The target was an HTH GntR-type domain-containing protein from Bacillota. Its site spanned helices and loops, with hydrophobic side chains set among charged ones.

Target: MILIDYRDTRPIYEQVVEKFKMLILRGVLKSDDKMPSVRNLAVDLSINPNTIQRVYAELERQGYVYTVKGKGNFVSDSTLLLKQYREEITERFREICREAAAAGIPKAELSEIVEQTKG

Starting nanobody (VHH): QLQLVESGGGLVQAGGSMRLSCAASGTSTLAYMGWHRQAPGKQRELVAKIIDDTPTYDDSVKGRFTISRDNTKNTVYLQMNSLKVEDTAVYYCAAKRSYLEFEPYWGQGTQVTVSS

Predicted structure:
């Protein structure tokens, strides 16, 4: 049974994609693990198999899984994915900090926000 | 409420064999079942798991251990052959109701002791 956040207005397939990304990034699903079949995942989540096919296509497009014909979908190397994800987040944070500086927010205030952020 | 009950542990001599069982109750079909072990002073580590019908093994047990499951009984088995002293640990059954769960449900553990 999948836990869907009812406050999240994104399409269900996007929510499933994000959950799998986090399982892979957190090491719960390891490099070269076989992903569940489309049929079994659709039954598990009680959603249309076509939606699961879209989930796997998007995960593959983003580099989180790879396909082996006749064998199924497999988890990509999580070390590189985690490094890329961390770089992405860091760059987005730098952009936010530049915008904050342009708006006149003092560096000390930004530092305090970082120190107080739970996460 | 999902409960996992391990059985089959005990004392065995090096080179021997042992079969562990884990029965799941309180739910229907499980998306994932597996075995982990924890040796004294060490972290719990994966031994073997089944996703769909595909087993995966830690390198240290490959070729010696075989995981299997009986979906009609919600039971997973671990056949352990050619046991070594370093296989001594508490063996825990793990299961998930959904492929998307981060944390598995754990059994109480069963002690396996391999003597030389």

All structures were modeled, and every effect on binding is a prediction rather than a measurement. Numbering is sequential along each chain, not by an antibody scheme.

At the start, the binder's CDR3 residues Tyr99, Leu100 and Phe102 covered a patch including target Phe20, Leu23, Pro36 and Leu45. In CDR2, Lys49 formed a salt bridge with target Asp33, and Asp52 hydrogen-bonded to target Asn40 and the Ser37 backbone. Each round modified the parent, the best design so far.

## Round 1

Leu100→Gly with Phe102→Glu ranked far lower than the start. No reliable pose emerged. The parent's leucine had touched target Lys19, Phe20 and Leu45, and its phenylalanine target Met22, Leu23, Arg26 and Val28, so the pair probably removed too much hydrophobic surface.

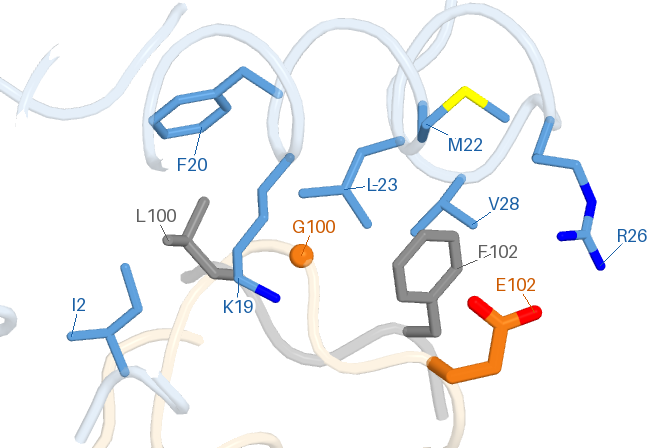
Leu100→Gly and Phe102→Glu overlaid on the parent's pose, with old side chains gray, new ones orange, and target residues including Phe20 and Leu23 blue. These views use one predicted model apiece and draw its polar contacts as dashes; the text follows the consensus of the predictions, so the two can differ.

## Round 2

Thr56→Arg and Leu100→Ile were predicted to boost binding. In CDR2, threonine had only grazed target Asp33, whereas the longer, positive arginine formed a salt bridge with it and hydrogen-bonded to the target's Asp32 backbone. Ile100 kept leucine's contacts and added target Leu3. Either could have helped, and both were carried forward.

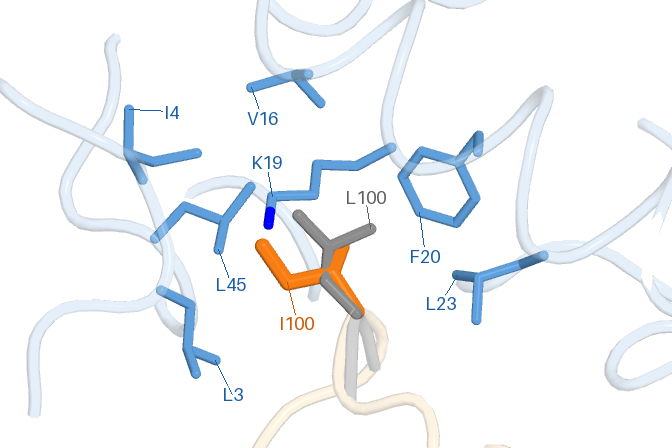
Leu100→Ile beside target Leu3, Lys19, Phe20 and Leu45.

## Round 3

Ser98→Thr with Phe102→Leu ranked lower. Serine's hydrogen bond to target Asp44 and contact with target Leu3 disappeared, while Leu102 kept phenylalanine's partners. Binder Arg97 and Tyr99 also lost target Met1 and Asn40, respectively, suggesting a looser CDR3 fit.

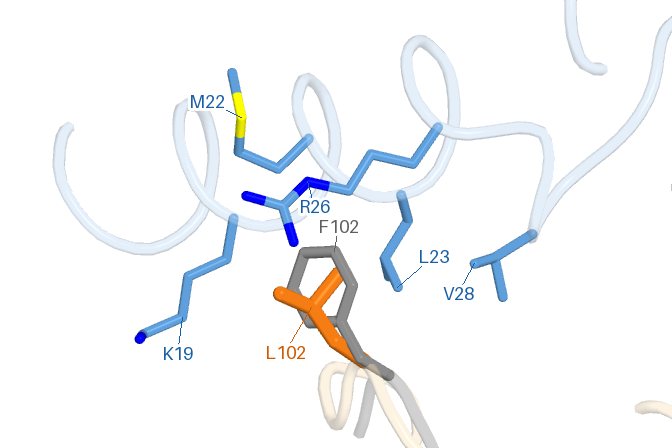
Phe102→Leu near target Met22, Leu23 and Arg26.

## Round 4

Lys96→Arg, Ser98→Thr and Phe102→Leu together ranked higher than the parent. Only Arg96 distinguished this design from the previous attempt, so it accounted for the reversal. It rested against target Val28, which lysine had scarcely reached, and binder Tyr32 joined it there. Better coverage of that valine was a plausible cause. All three changes were kept.

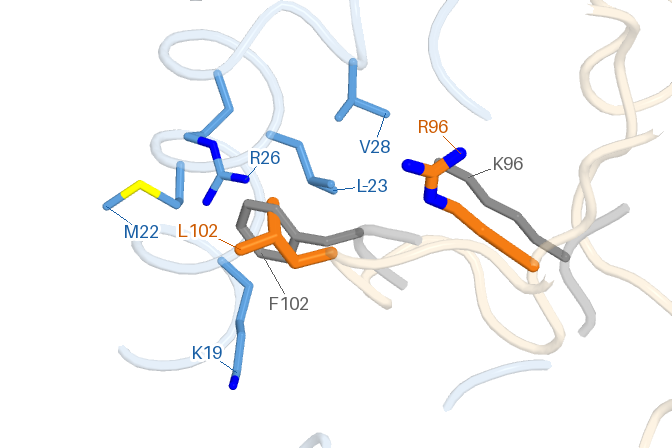
Phe102→Leu and Lys96→Arg with target Leu23, Arg26 and Val28.

## Round 5

Thr54→Arg plus Ile100→Trp made binding much less likely, by the model. The binder could not be placed with confidence. Tryptophan may have been too bulky for isoleucine's place by target Phe20 and Leu45, though arginine also brought positive charge near target Lys34.

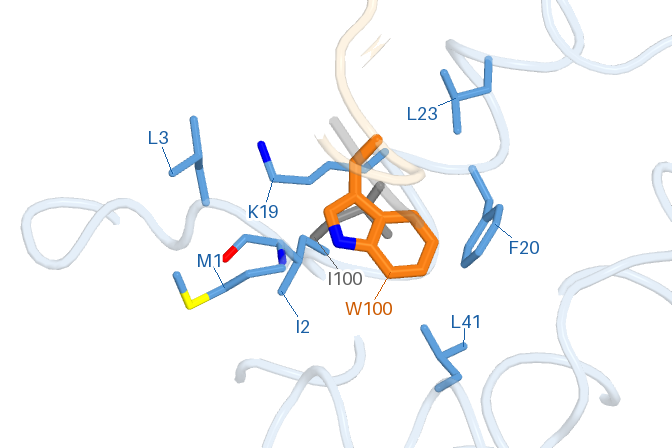
Ile100→Trp with target Leu3, Lys19 and Phe20.

## Round 6

Thr54→Asp and Glu103→Asp were predicted to be neutral. Asp54 made fuller contact with target Lys34 but formed no salt bridge, and neither acid at binder position 103 held a steady contact. The parent stayed.

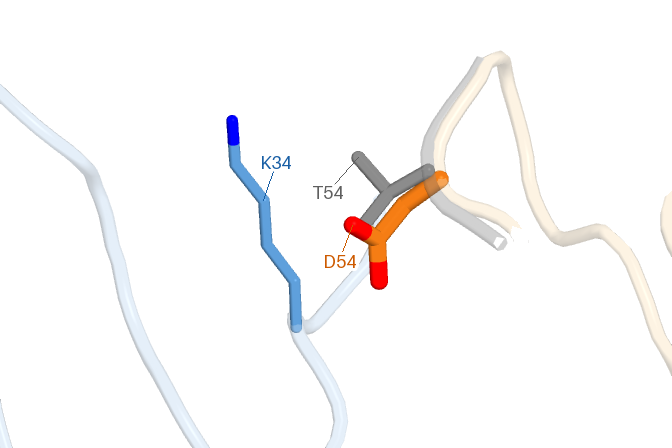
Thr54→Asp next to target Lys34.

## Round 7

Arg96→His, Arg97→Ala and Tyr99→Phe were predicted to be beneficial. His96 still met target Val28, and position 97 remained marginal. Phe99 preserved tyrosine's packing against target Pro36, Asn40, Leu41 and Asp44, plus its backbone hydrogen bond to Asp44, so the hydroxyl seemed dispensable. Binder Tyr32, Ile51 and Asp52 gained contacts with target Leu29, Asp33 and Pro36, respectively. No single change could be credited, and this design became the parent.

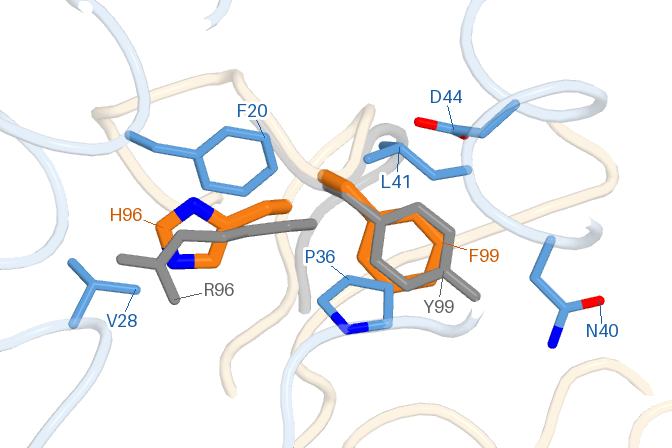
Tyr99→Phe and Arg96→His among target Val28, Pro36, Leu41 and Asp44.

## Round 8

The design with Tyr32→Leu, Arg56→Tyr and Leu102→Phe ranked far lower. Leu32 gave up most of the CDR1 tyrosine's contact with target Val28 and Leu29. Tyr56 hydrogen-bonded to the target's Lys34 backbone but could not replace the Asp33 salt bridge. Phe102 reached target Val28 while binder His96 left it, and the parent's salt bridge from Glu103 to target Arg26 broke. These losses probably added up.

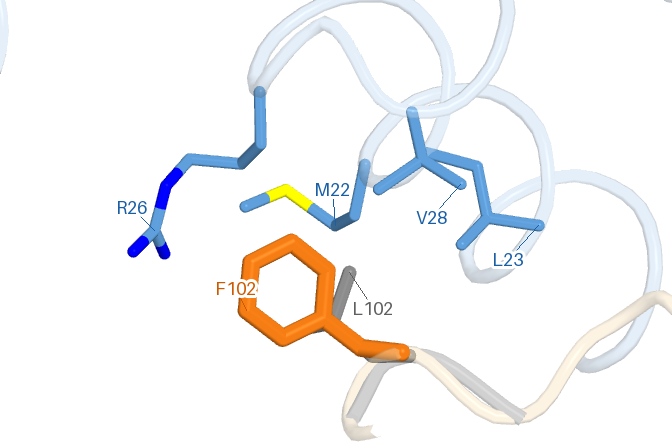
Leu102→Phe beside target Leu23, Arg26 and Val28.

## Round 9

Arg56→Ser, Ile100→Leu and Glu101→Asp were predicted to diminish binding. Leu100 retained isoleucine's partners and added target Val16, while position 101 stayed peripheral. The likeliest cost was at Ser56, which lacked arginine's bonds to target Asp32 and Asp33.

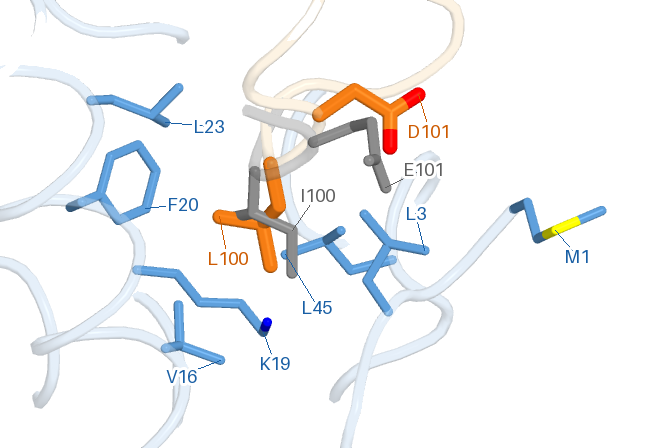
Ile100→Leu and Glu101→Asp near target Val16, Phe20 and Leu23.

## Round 10

With Tyr32→His, Phe99→Leu and Leu102→Ile, the design was less likely to bind, by the model. Packing thinned at every changed position: His32 lost target Leu29, Leu99 lost target Asn40, and Ile102 kept only target Leu23. Shape appeared to matter even between hydrophobic residues, although the effects could not be separated.

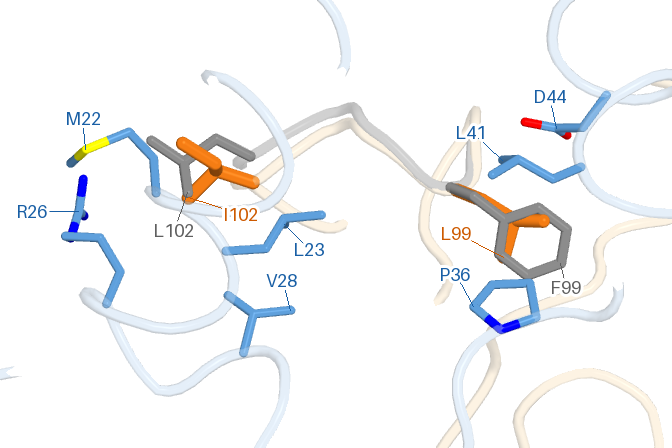
Phe99→Leu and Leu102→Ile with target Leu23, Pro36 and Leu41.

## Round 11

Asp52→Glu, Thr98→Ile and Leu102→Ile were predicted to be strongly deleterious. The pose shifted, with Ile98 against target Phe20, Leu23 and Pro36, whereas threonine had skimmed target Asp44 and Leu45. Glu52 added a hydrogen bond to target Ser37, but Ile102 touched only target Arg26, and binder Lys49 lost its bond to the target's Val28 backbone. The new contacts apparently did not repay the displacement.

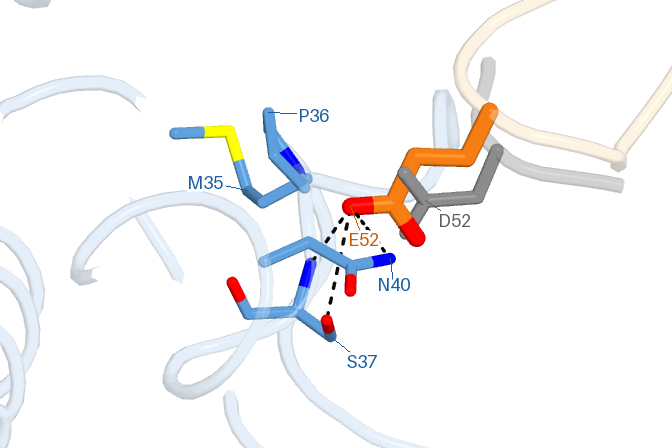
Asp52→Glu beside target Pro36, Ser37 and Asn40.

## Round 12

Combining Thr29→Val, Arg56→Tyr and Leu102→Ile gave a design that ranked lower. Val29 brushed target Asp44 as threonine had, and Ile102 kept leucine's partners this time. That pointed tentatively to Tyr56, which again lacked the salt bridge to target Asp33.

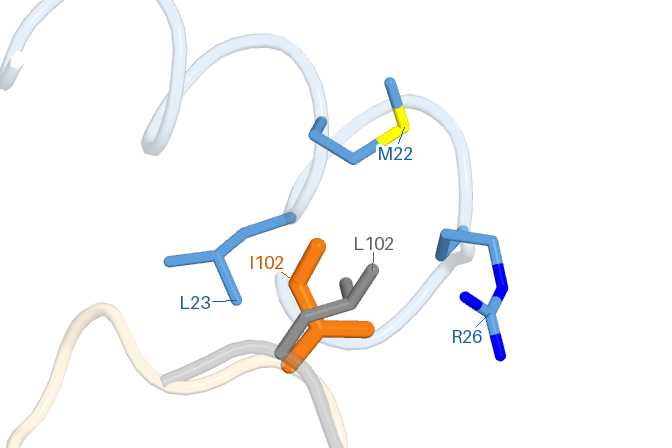
Leu102→Ile against target Met22, Leu23 and Arg26.

## Round 13

Phe99→Leu, Ile100→Val and Leu102→Glu were predicted to diminish binding sharply. There was no dependable pose to inspect. Shrinking two hydrophobic side chains and charging a third plausibly undermined CDR3's hold on the patch around target Phe20, Leu23 and Leu41.

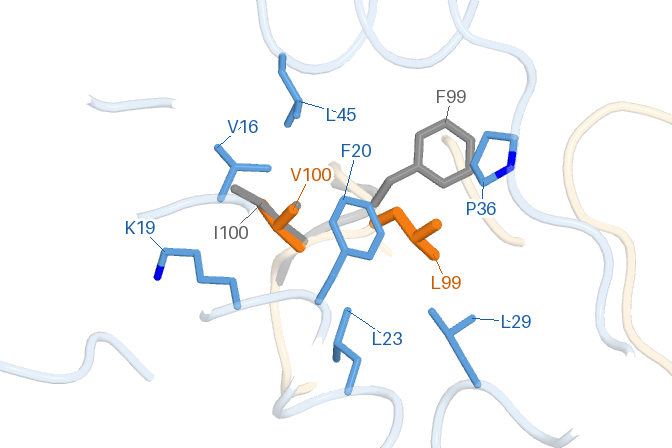
Ile100→Val and Phe99→Leu with target Phe20, Pro36 and Leu45.

## Round 14

Lys49→Trp with Thr98→Phe ranked much lower. Tryptophan hydrogen-bonded to target Asp33 but forfeited lysine's salt bridge and its bond to the target's Val28 backbone. In a shifted pose, Phe98 lay on target Ile2, Phe20, Leu23 and Pro36, while binder Phe99 left target Pro36 and Asn40. As in round 11, a larger hydrophobic residue at 98 may have competed with its neighbors for the patch.

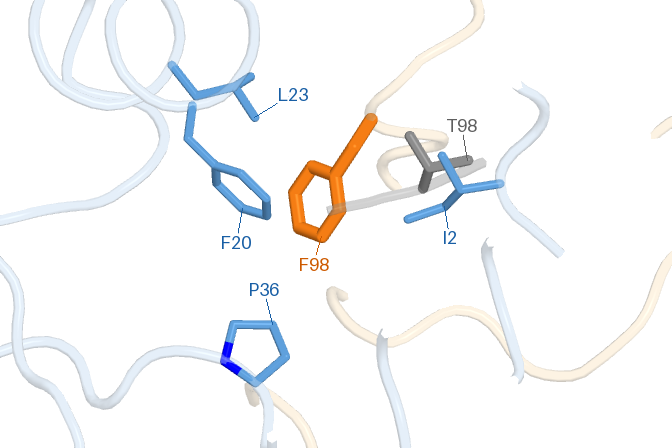
Thr98→Phe near target Phe20, Leu23 and Pro36, with the parent overlaid on the new pose.

## Round 15

Thr98→Ala and Phe99→Ile were predicted to be deleterious. Ala98 picked up target Leu3. Ile99 kept its backbone hydrogen bond and reached target Phe20, but no longer packed against target Asn40, Leu41 or Asp44. A broad aromatic ring probably spanned that surface better.

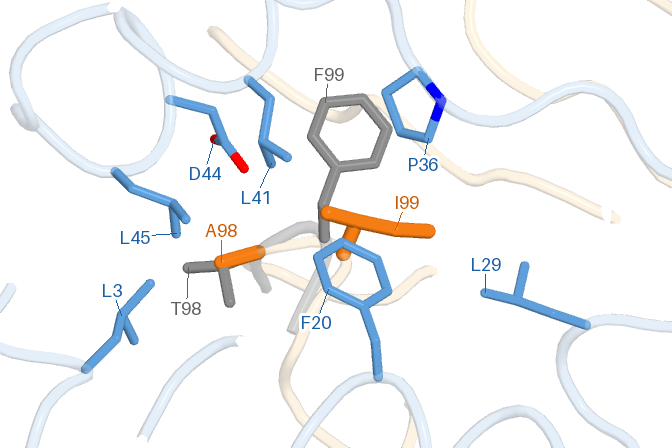
Phe99→Ile and Thr98→Ala among target Leu3, Phe20, Pro36 and Asp44.

## Round 16

Thr54→Asp, Arg56→Ser and Leu102→Glu left the design far less likely to bind, by the model. Asp54 and Glu102 formed salt bridges with target Lys34 and Arg26, respectively. However, Ser56 offered target Asp33 only a hydrogen bond, Glu102 lost target Met22, and binder His96 lost target Val28. The new charge pairs seemingly could not offset those losses and an acid placed against target Leu23.

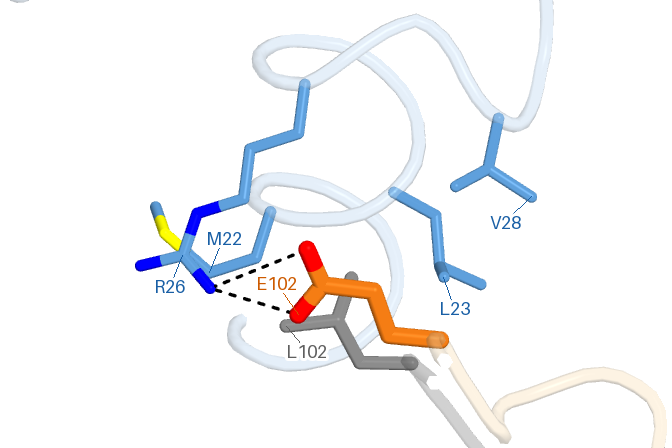
Leu102→Glu beside target Met22, Leu23 and Arg26.

## Round 17

Lys49→Ser, Asp52→Thr and Glu101→Phe ranked far lower as a set. The pose was too uncertain for contacts to explain why. Removing the CDR2 side chains that had bonded to target Asp33, Ser37 and Asn40 was one possible cause, and added bulk at binder position 101 was another.

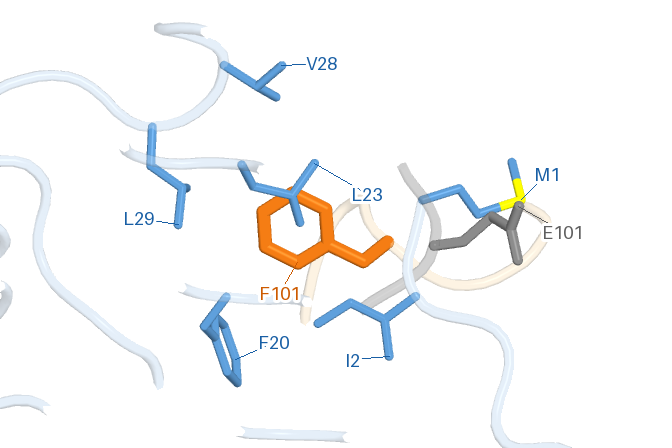
Glu101→Phe with target Phe20, Leu23 and Val28.

## Round 18

Thr54→Gln with Glu103→Asp ranked about level with the parent. Gln54 leaned more fully on target Lys34, and Asp103 preserved the salt bridge to target Arg26, although binder Leu102 lost contact with that arginine. Both changed positions appeared tolerant, and neither change was kept.

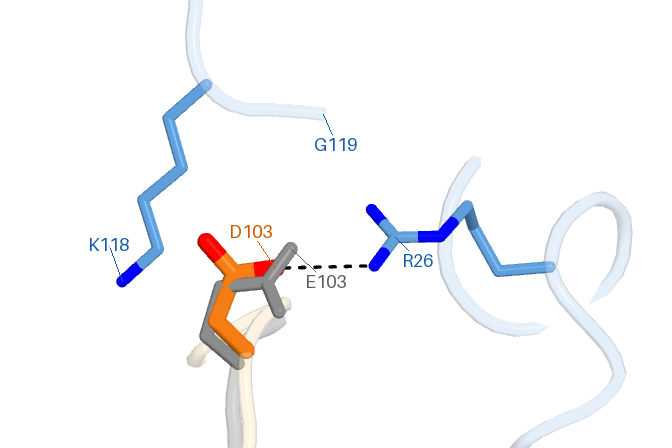
Glu103→Asp with target Arg26, Lys118 and Gly119.

## Final design

The round 7 design was the best overall, ranking far higher than the start, with a confidently predicted interface. It carried Thr56→Arg, Lys96→His, Arg97→Ala, Ser98→Thr, Tyr99→Phe, Leu100→Ile and Phe102→Leu.

Final sequence: QLQLVESGGGLVQAGGSMRLSCAASGTSTLAYMGWHRQAPGKQRELVAKIIDDTPRYDDSVKGRFTISRDNTKNTVYLQMNSLKVEDTAVYYCAAHATFIELEPYWGQGTQVTVSS

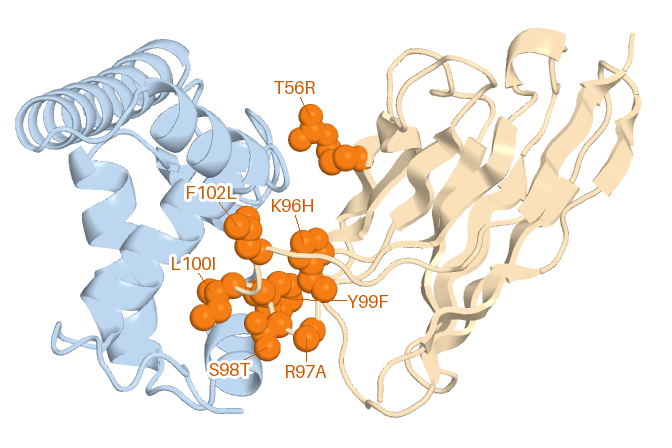
The final complex, with the target pale blue, the binder pale orange and side chains that differ from the start as orange spheres.

## What the predictions favored

The predictions favored a hydrophobic CDR3 core: aromatic Phe99 over target Pro36 and Leu41, medium-sized Ile100 against target Phe20 and Leu45, and Leu102 on target Met22 and Leu23. Beside it, binder Tyr32 and His96 covered target Val28.

In CDR2, they favored positive Lys49 and Arg56 around target Asp33, with Ile51 on target Pro36 and Asp52 hydrogen-bonding to target Ser37 and Asn40. Binder position 103 accepted either acid opposite target Arg26, and position 54 tolerated aspartate or glutamine.

Most changes came in groups, so the cautions are inferences. The models argued against losing the binder's positive charge at 49 or 56, replacing Tyr32, or giving up the ring at 99. They also disfavored large hydrophobic residues at 98, glycine or tryptophan at 100, and glutamate at 102, even when it gained a salt bridge.